# Minibinder design against ribosomal protein uL29

The target is bacterial large ribosomal subunit protein uL29.

Target sequence: MKISEYRSMSVGEVAQHLAERQGEFSNLRFQLVTKQLASPISVRRVRREIAQLKTVLREHELGLHSLGAPQAIEGESPEKAQEVKET

Starting binder: SEEERRLAKETITIAIEMAENPVFTYNRFLQMAKTIEELAKEYPGSELWKKLLDAVEAKKEDPSDDFSELIEKLRALL

The two are predicted to dock like this:
């Protein structure tokens, strides 16, 4: 539930939690549109958790290795890639 | 009426979003369907709500977590 717990998870686990919270949020929106009783506290909590999960996923995409699967960003991090090779 | 159509389309849009989520299950669908059925009773003459109910009833004949046909039918109502 805390963001620090999400940072210790793998990318796949964080993505799964995000899908679950997004599903919960859609269900709450459905309840509001269909005039069922939806808790404002639940809406606020779910919005906050979604934001936290998206933040953690973005941290992973930026090359922070805390999530355990940081491949795609590695080539963008290094600032010394120019002089290296076949010269 | 305009309110009837607006509410139906808003309901359809959210239903599509729910069904497109990979965690959506048949049990969750049954809860959604019950709410749609109850709300549709307030619009008994509405063709749009009737078509929405028809799509929901069709999915009940396939108790699986495959919502692709349901989503297709719902999108056609928008």
């Amino acid at each position: 539930m805390k963001i620090s717990e999400y940072r210790s998870m793998s990318v796949g686990e964080v993505a799964q939690h995000l899908a679950e919270r997004q599903g919960e949020f859609s269900n709450l929106r459905f309840q509001l549109v269909t005039k069922q009783l939806a808790s404002p506290i639940s809406v606020r909590r779910v919005r906050r958790e979604i934001a936290q999960l998206k933040t953690v996923l973005r941290e992973h995409e930026l090359g922070l290795h805390s999530l355990g699967a940081p491949q795609a960003i590695e080539g963008e991090s290094p600032e010394k890639a120019q002089e290296v090779k076949e010269t | 009426s305009e309110e009837e159509r607006r509410l139906a389309k808003e309901t359809i849009t959210i239903a599509i979003e729910m069904a497109e989520n990979p965690v959506f299950t048949y049990n969750r669908f049954l809860q959604m369907a019950k709410t749609i059925e109850e709300l549709a009773k307030e619009y008994p003459g509405s063709e749009l709500w009737k078509k929405l109910l028809d799509a929901v009833e069709a999915k009940k004949e396939d108790p699986s977590d495959d919502f692709s046909e349901l989503i297709e039918k719902l999108r056609a109502l928008l």

All structures here are computed, and every statement about binding rests on a prediction of the interface rather than a measurement.

## Trial 1: E10L/E17R/R28V/M32F

The binder variant E10L/E17R/R28V/M32F scores far below the starting design. Originally, binder E17 forms a salt bridge with target R29, binder E10 rests against target V33, and binder M32 meets target F30. Binder R28 has no stable partner. The variant cannot be placed reliably, so any explanation is an inference, but E17R would turn an attraction into a repulsion between positive charges.

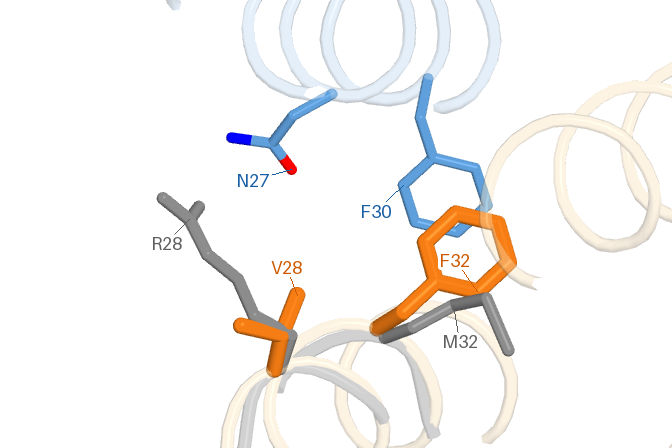
M32F and R28V, overlaid on the earlier pose near target N27 and F30, with old side chains gray, new ones orange and target residues blue. Throughout, dashed lines are the polar contacts of just the one model drawn; the text counts only contacts that most of the models share.

## Trial 2: I14L/N21R/R28Y/L39F

With I14L/N21R/R28Y/L39F, predicted affinity is much lower than at the start. Binder I14, in helix 1, originally sits against target R29, F30 and V33. The binder's loop residue N21 hydrogen-bonds to the backbone of target A19, and its L39, in helix 2, covers target T34. No dependable pose emerges, though differently branched or larger side chains could disturb each of these fits.

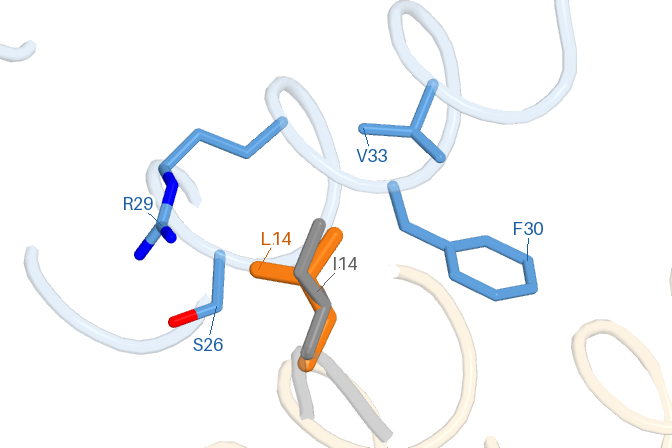
I14L, overlaid on the earlier pose beside target S26, R29, F30 and V33.

## Trial 3: L7R/M18E/V23T/L39P

The combination L7R/M18E/V23T/L39P is computed to be strongly unfavorable relative to the start. It replaces four nonpolar contact residues, including binder M18, which spans target S26, N27 and F30. The new arrangement is uncertain. Burying a glutamate at binder position 18 would be costly, and proline at 39 may distort helix 2.

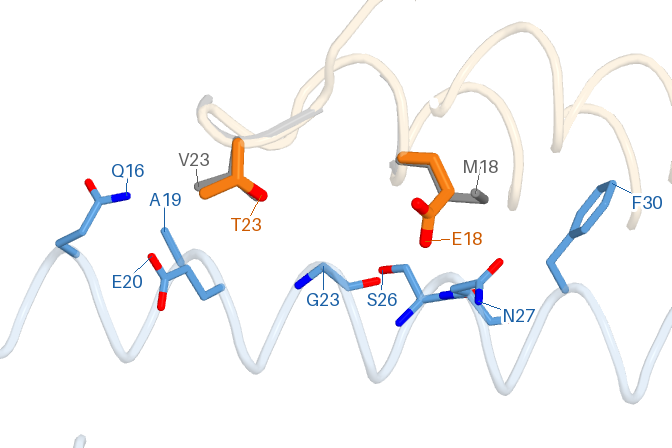
M18E and V23T, overlaid on the earlier pose near target A19, E20, S26, N27 and F30.

## Trial 4: L7M/E10R/I14V/E17K

L7M/E10R/I14V/E17K is a far poorer predicted binder than the starting design. Binder L7, E10 and I14 all meet target V33 beforehand, while the variant has no trustworthy placement. Valine would fill less space than isoleucine, and the two charge reversals may repel target R29, which loses its salt-bridge partner.

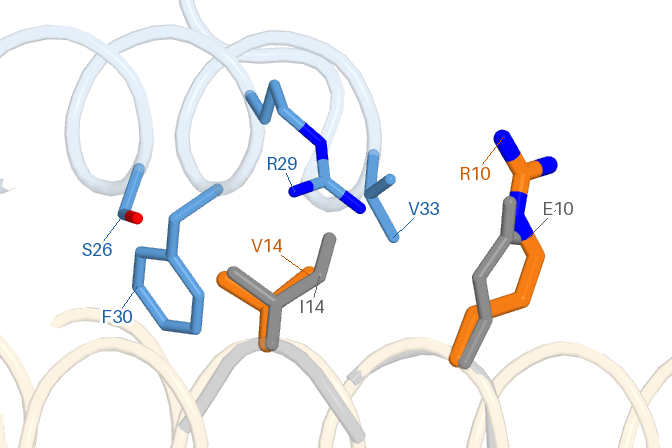
I14V and E10R, overlaid on the earlier pose beside target R29, F30 and V33.

## Trial 5: A15M/V23F/S64T

A15M/V23F/S64T scores above the start and becomes the best design so far. Binder A15 makes no lasting contact, but the longer methionine reaches target F30. In the binder's loop, F23 keeps valine's contacts with target A19 and E20 and extends to target Q16, while binder N21 now also lies against target G23. Binder position 64 stays out of contact. Added nonpolar packing plausibly explains the gain, though no change is tested alone.

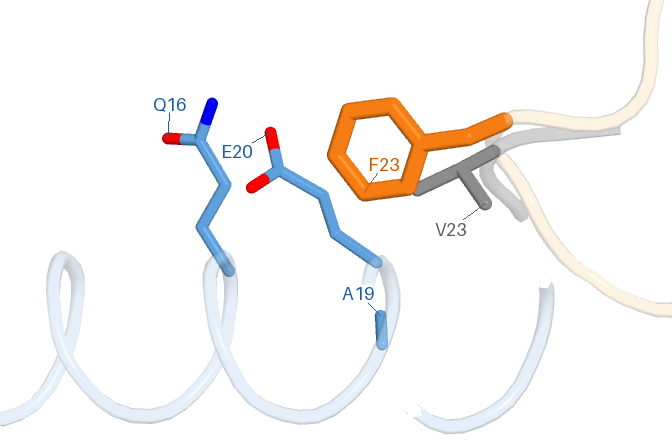
V23F beside target Q16, A19 and E20.

## Trial 6: I14R/M15F/M18L/N21Y

Adding I14R/M15F/M18L/N21Y gives a much lower predicted affinity than the best design so far. Binder I14, M15 and M18 all border target F30, and binder N21 holds the backbone of target A19. The model gives no convincing complex. A charge and reshaped side chains around the target's ring may spoil the fit, and tyrosine is unlikely to reproduce asparagine's hydrogen bond.

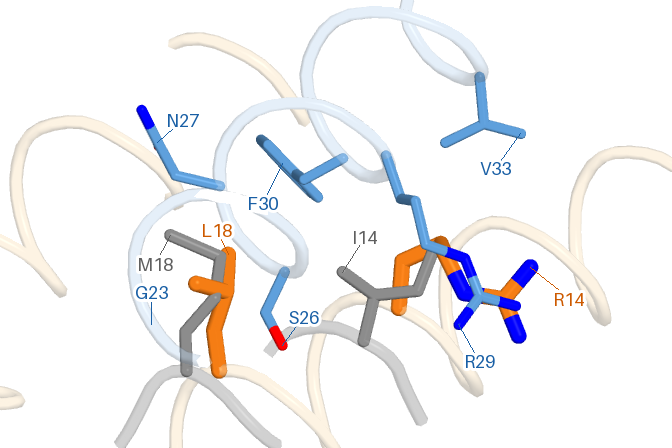
I14R and M18L near target S26, N27, R29, F30 and V33.

## Trial 7: T11I/T35V/E38R/K59Q

T11I/T35V/E38R/K59Q is computed to be favorable against the best design so far, and all four changes carry forward. Binder T11 meets target F30, whereas its isoleucine replacement lies against target V33 and T34. Binder V35 keeps threonine's packing with target F30, T34 and Q36, but lacks its hydroxyl. Binder R38 only grazes target T34 and Q36, and binder Q59 has no stable contact. A more hydrophobic surface may suit this largely nonpolar patch, although the individual contributions are unresolved.

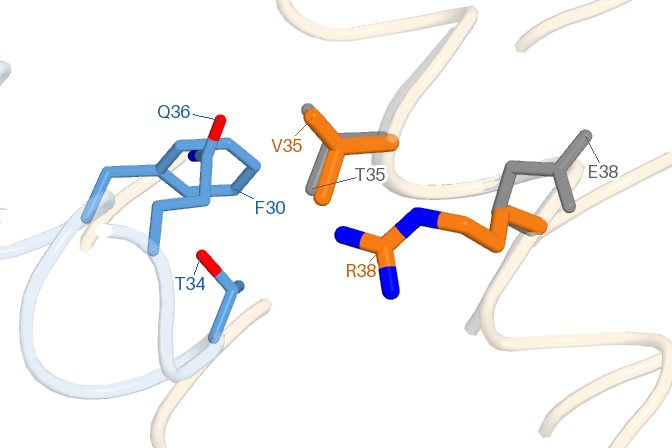
T35V and E38R beside target F30, T34 and Q36.

## Trial 8: I11F/M15S/M32L/R38K

I11F/M15S/M32L/R38K scores far below the best design so far. Binder M15 and M32 previously flank target F30, and binder I11 adjoins target V33 and T34. The new contacts cannot be read reliably. Serine and leucine may fall short of the target's ring, while phenylalanine may crowd the space that isoleucine fills.

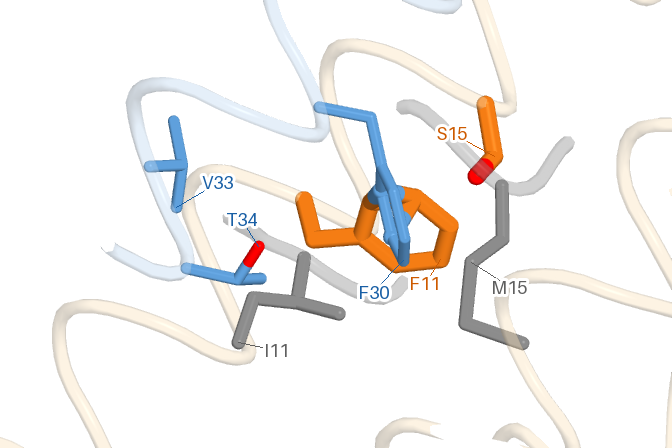
I11F and M15S near target F30, V33 and T34.

## Trial 9: M18R/P22E/M32F

M18R/P22E/M32F makes a much poorer predicted binder than the best design so far. Two binder methionines next to target F30 give way to a charged chain and a rigid ring. Binder P22 only brushes target A19, but may help shape its own loop. With no settled pose, disrupted packing and a looser loop both remain possible causes.

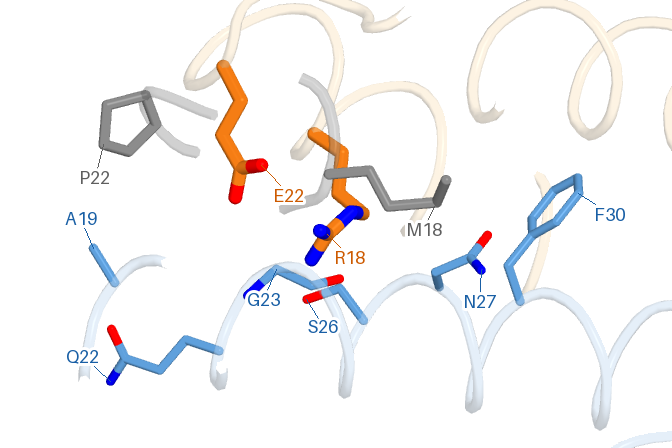
M18R and P22E, overlaid on the earlier pose near target A19, S26, N27 and F30.

## Trial 10: L7F/I14L/R28M/V35F

For L7F/I14L/R28M/V35F, predicted affinity is far lower than for the best design so far. Binder L7 and R28 make only glancing contacts beforehand, whereas binder I14 and V35 each press against target F30 and its neighbors. The variant's placement is doubtful. Phenylalanine may be too large for valine's site, and I14L, shared with trial 2, may fit less well, but neither is isolated.

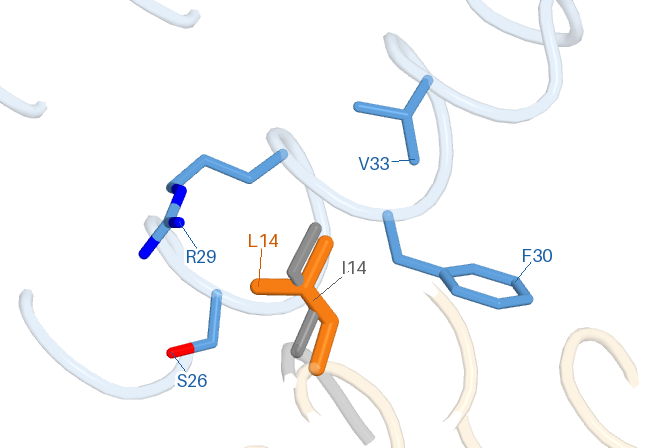
I14L beside target S26, R29, F30 and V33.

## Trial 11: E10I/F23Y/M32F/I36M

Against the best design so far, E10I/F23Y/M32F/I36M is computed to be highly unfavorable. Binder I10 still meets target V33, but binder Y23 loses target Q16 and A19, keeping only E20. Binder F32 and M36 both reach target F30, and the former adds target N27. Meanwhile, binder M15 and M18 lose target F30, and M18 also loses target N27. This suggests that the new helix 2 residues displace helix 1 contacts.

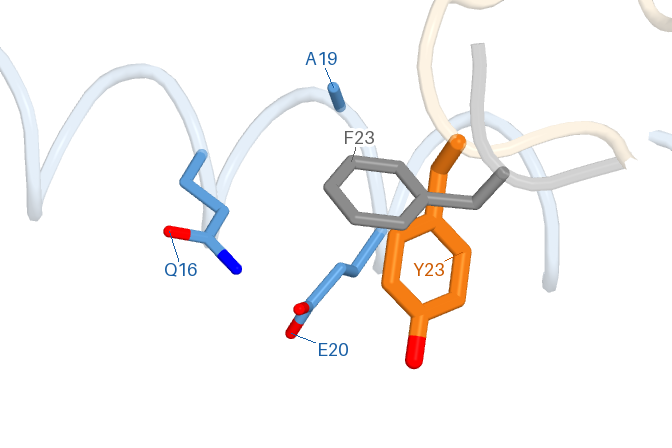
F23Y beside target Q16, A19 and E20.

## Trial 12: E4P/L53Y/E61A/P63G

E4P/L53Y/E61A/P63G is a better predicted binder than the best design so far and replaces it. These binder positions lie in helix 1, helix 3 and a loop, and none touches the target consistently before or after. Their contacts do not explain the gain, which might reflect an indirect effect on the binder's fold.

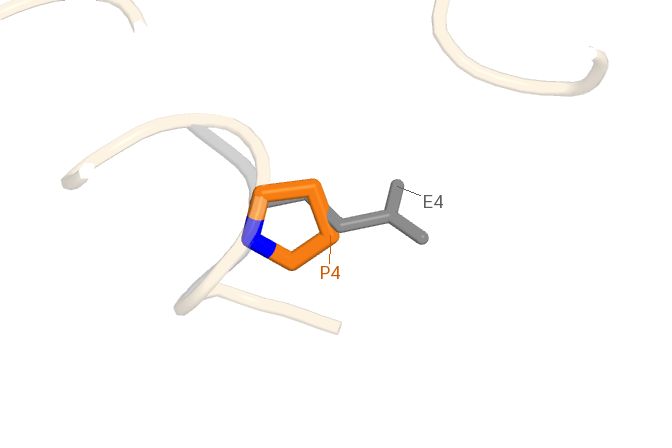
E4P, with no target residue close enough to be drawn.

## Trial 13: L7H/V35T/K50R

L7H/V35T/K50R scores about level with the best design so far and is not kept. Binder H7 skims target V33 as leucine does, and binder position 50 remains out of contact. Binder T35 retains packing with target F30 and T34, and exchanges packing against target Q36 for a hydrogen bond. Valine and threonine have similar shapes, so size may matter more than polarity here.

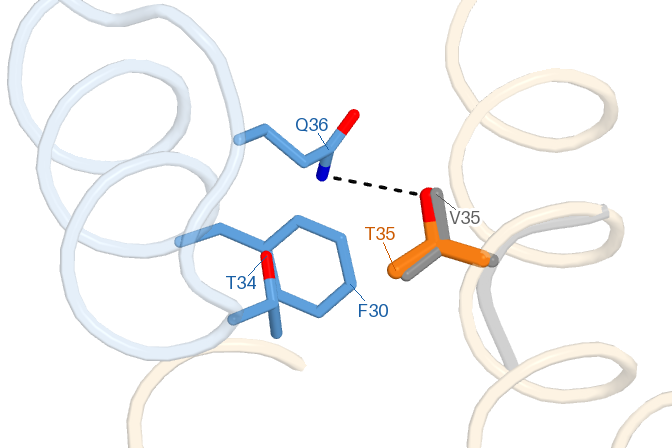
V35T beside target F30, T34 and Q36.

## Trial 14: M15I/M18Q/P22W/F23W

After M15I/M18Q/P22W/F23W, predicted affinity is much lower than for the best design so far. Binder positions 15 and 18 both lose target F30, although the new glutamine hydrogen-bonds to the side chain and backbone of target S26. Binder W22 makes only faint contacts, and binder W23 meets target G23 instead of Q16, A19 and E20. Binder N21 loses both target A19 and G23. The new hydrogen bonds apparently cannot offset lost packing and a rearranged loop interface.

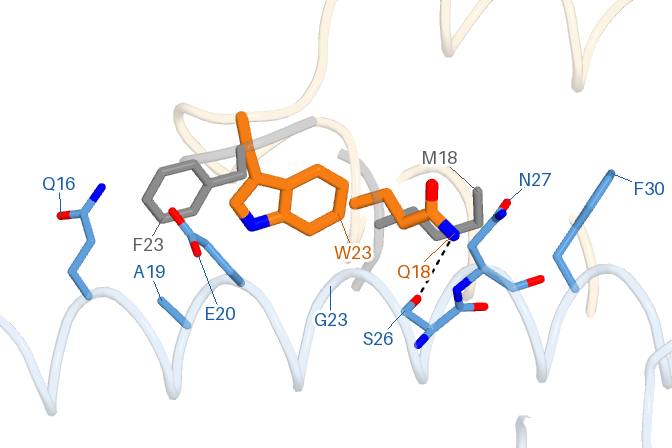
M18Q and F23W near target A19, E20, G23, S26 and F30.

## Trial 15: I14M/M18G/I36V

I14M/M18G/I36V scores far below the best design so far. Binder M14 preserves isoleucine's partners, but binder G18, lacking a side chain, hardly reaches target S26, and the shorter V36 loses target F30. Binder I11 and M15 lose that ring too, and I11 also leaves target V33. Removing bulk seems to undo the pocket beyond the changed positions.

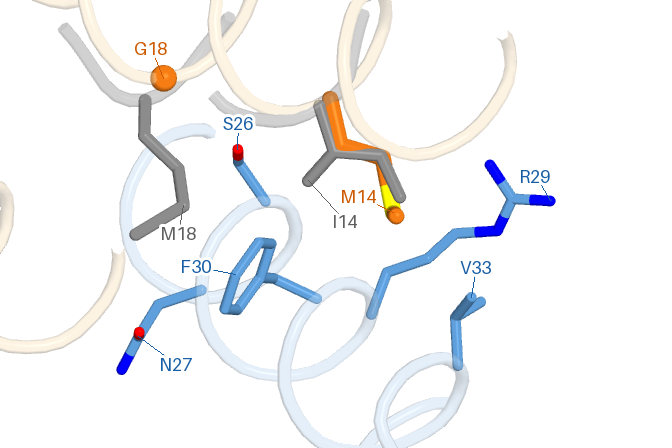
I14M and M18G near target S26, N27, R29, F30 and V33.

## Trial 16: M15S/M18Q/R28Y

M15S/M18Q/R28Y is computed to be very unfavorable compared with the best design so far. Binder S15 scarcely reaches target F30, and binder Q18 retains only target S26. Binder R28, which by this stage packs against and hydrogen-bonds to target N27, gives way to a tyrosine with no stable partner. Binder N21 loses target G23. Closer contact between binder L7 and target V33 appears insufficient to compensate.

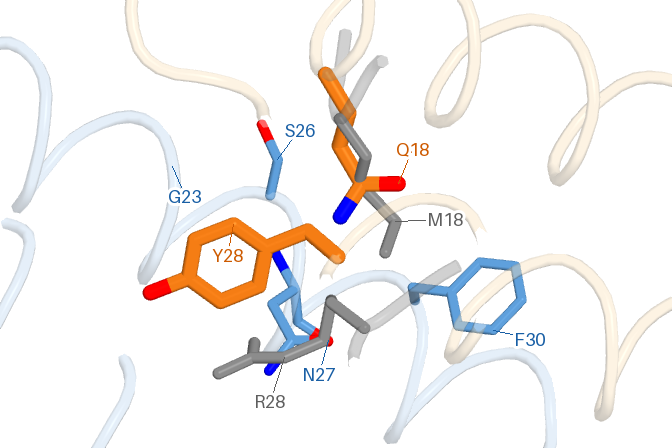
M18Q and R28Y near target G23, S26, N27 and F30.

## Final design and what the target wants

The overall best design comes from trial 12 and scores far above the start. It combines A15M/V23F/S64T, T11I/T35V/E38R/K59Q and E4P/L53Y/E61A/P63G.

Final sequence: SEEPRRLAKEIITIMIEMAENPFFTYNRFLQMAKVIERLAKEYPGSELWKKLYDAVEAQKADGTDDFSELIEKLRALL

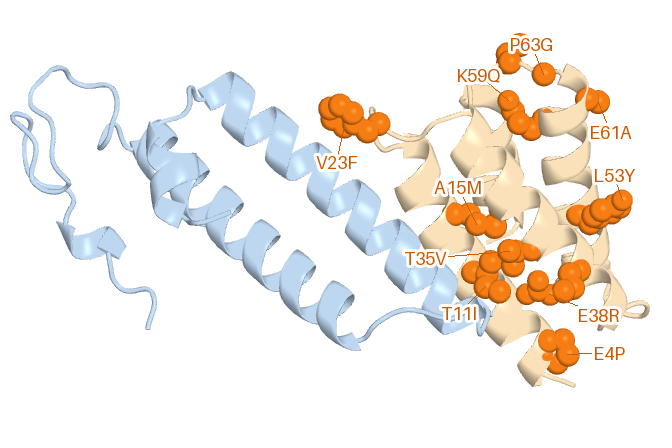
The final complex, with the target pale blue, the binder pale orange and side chains that differ from the start as orange spheres.

Because changes always come in groups, preferences at single positions are inferred. The predictions favor a hydrophobic pocket around target F30, formed by binder I11, I14, M15, M18, M32, V35 and I36. Flexible methionines appear to suit binder positions 15, 18 and 32, while 35 accepts valine or threonine. Binder E10, I11, I14 and L39 extend the packing across target V33 and T34.

Around this core, the favored design places an acidic residue at binder position 17 opposite target R29, asparagine at 21 against the backbone of target A19, phenylalanine at 23 across target Q16, A19 and E20, and arginine at 28 beside target N27.

The predictions disfavor combinations that reverse the charge at binder position 17, shrink or add charge to the pocket residues, put aromatic rings inside the pocket, or enlarge binder N21 or F23. Every variant that replaces binder I14, M18 or M32 is a far poorer predicted binder.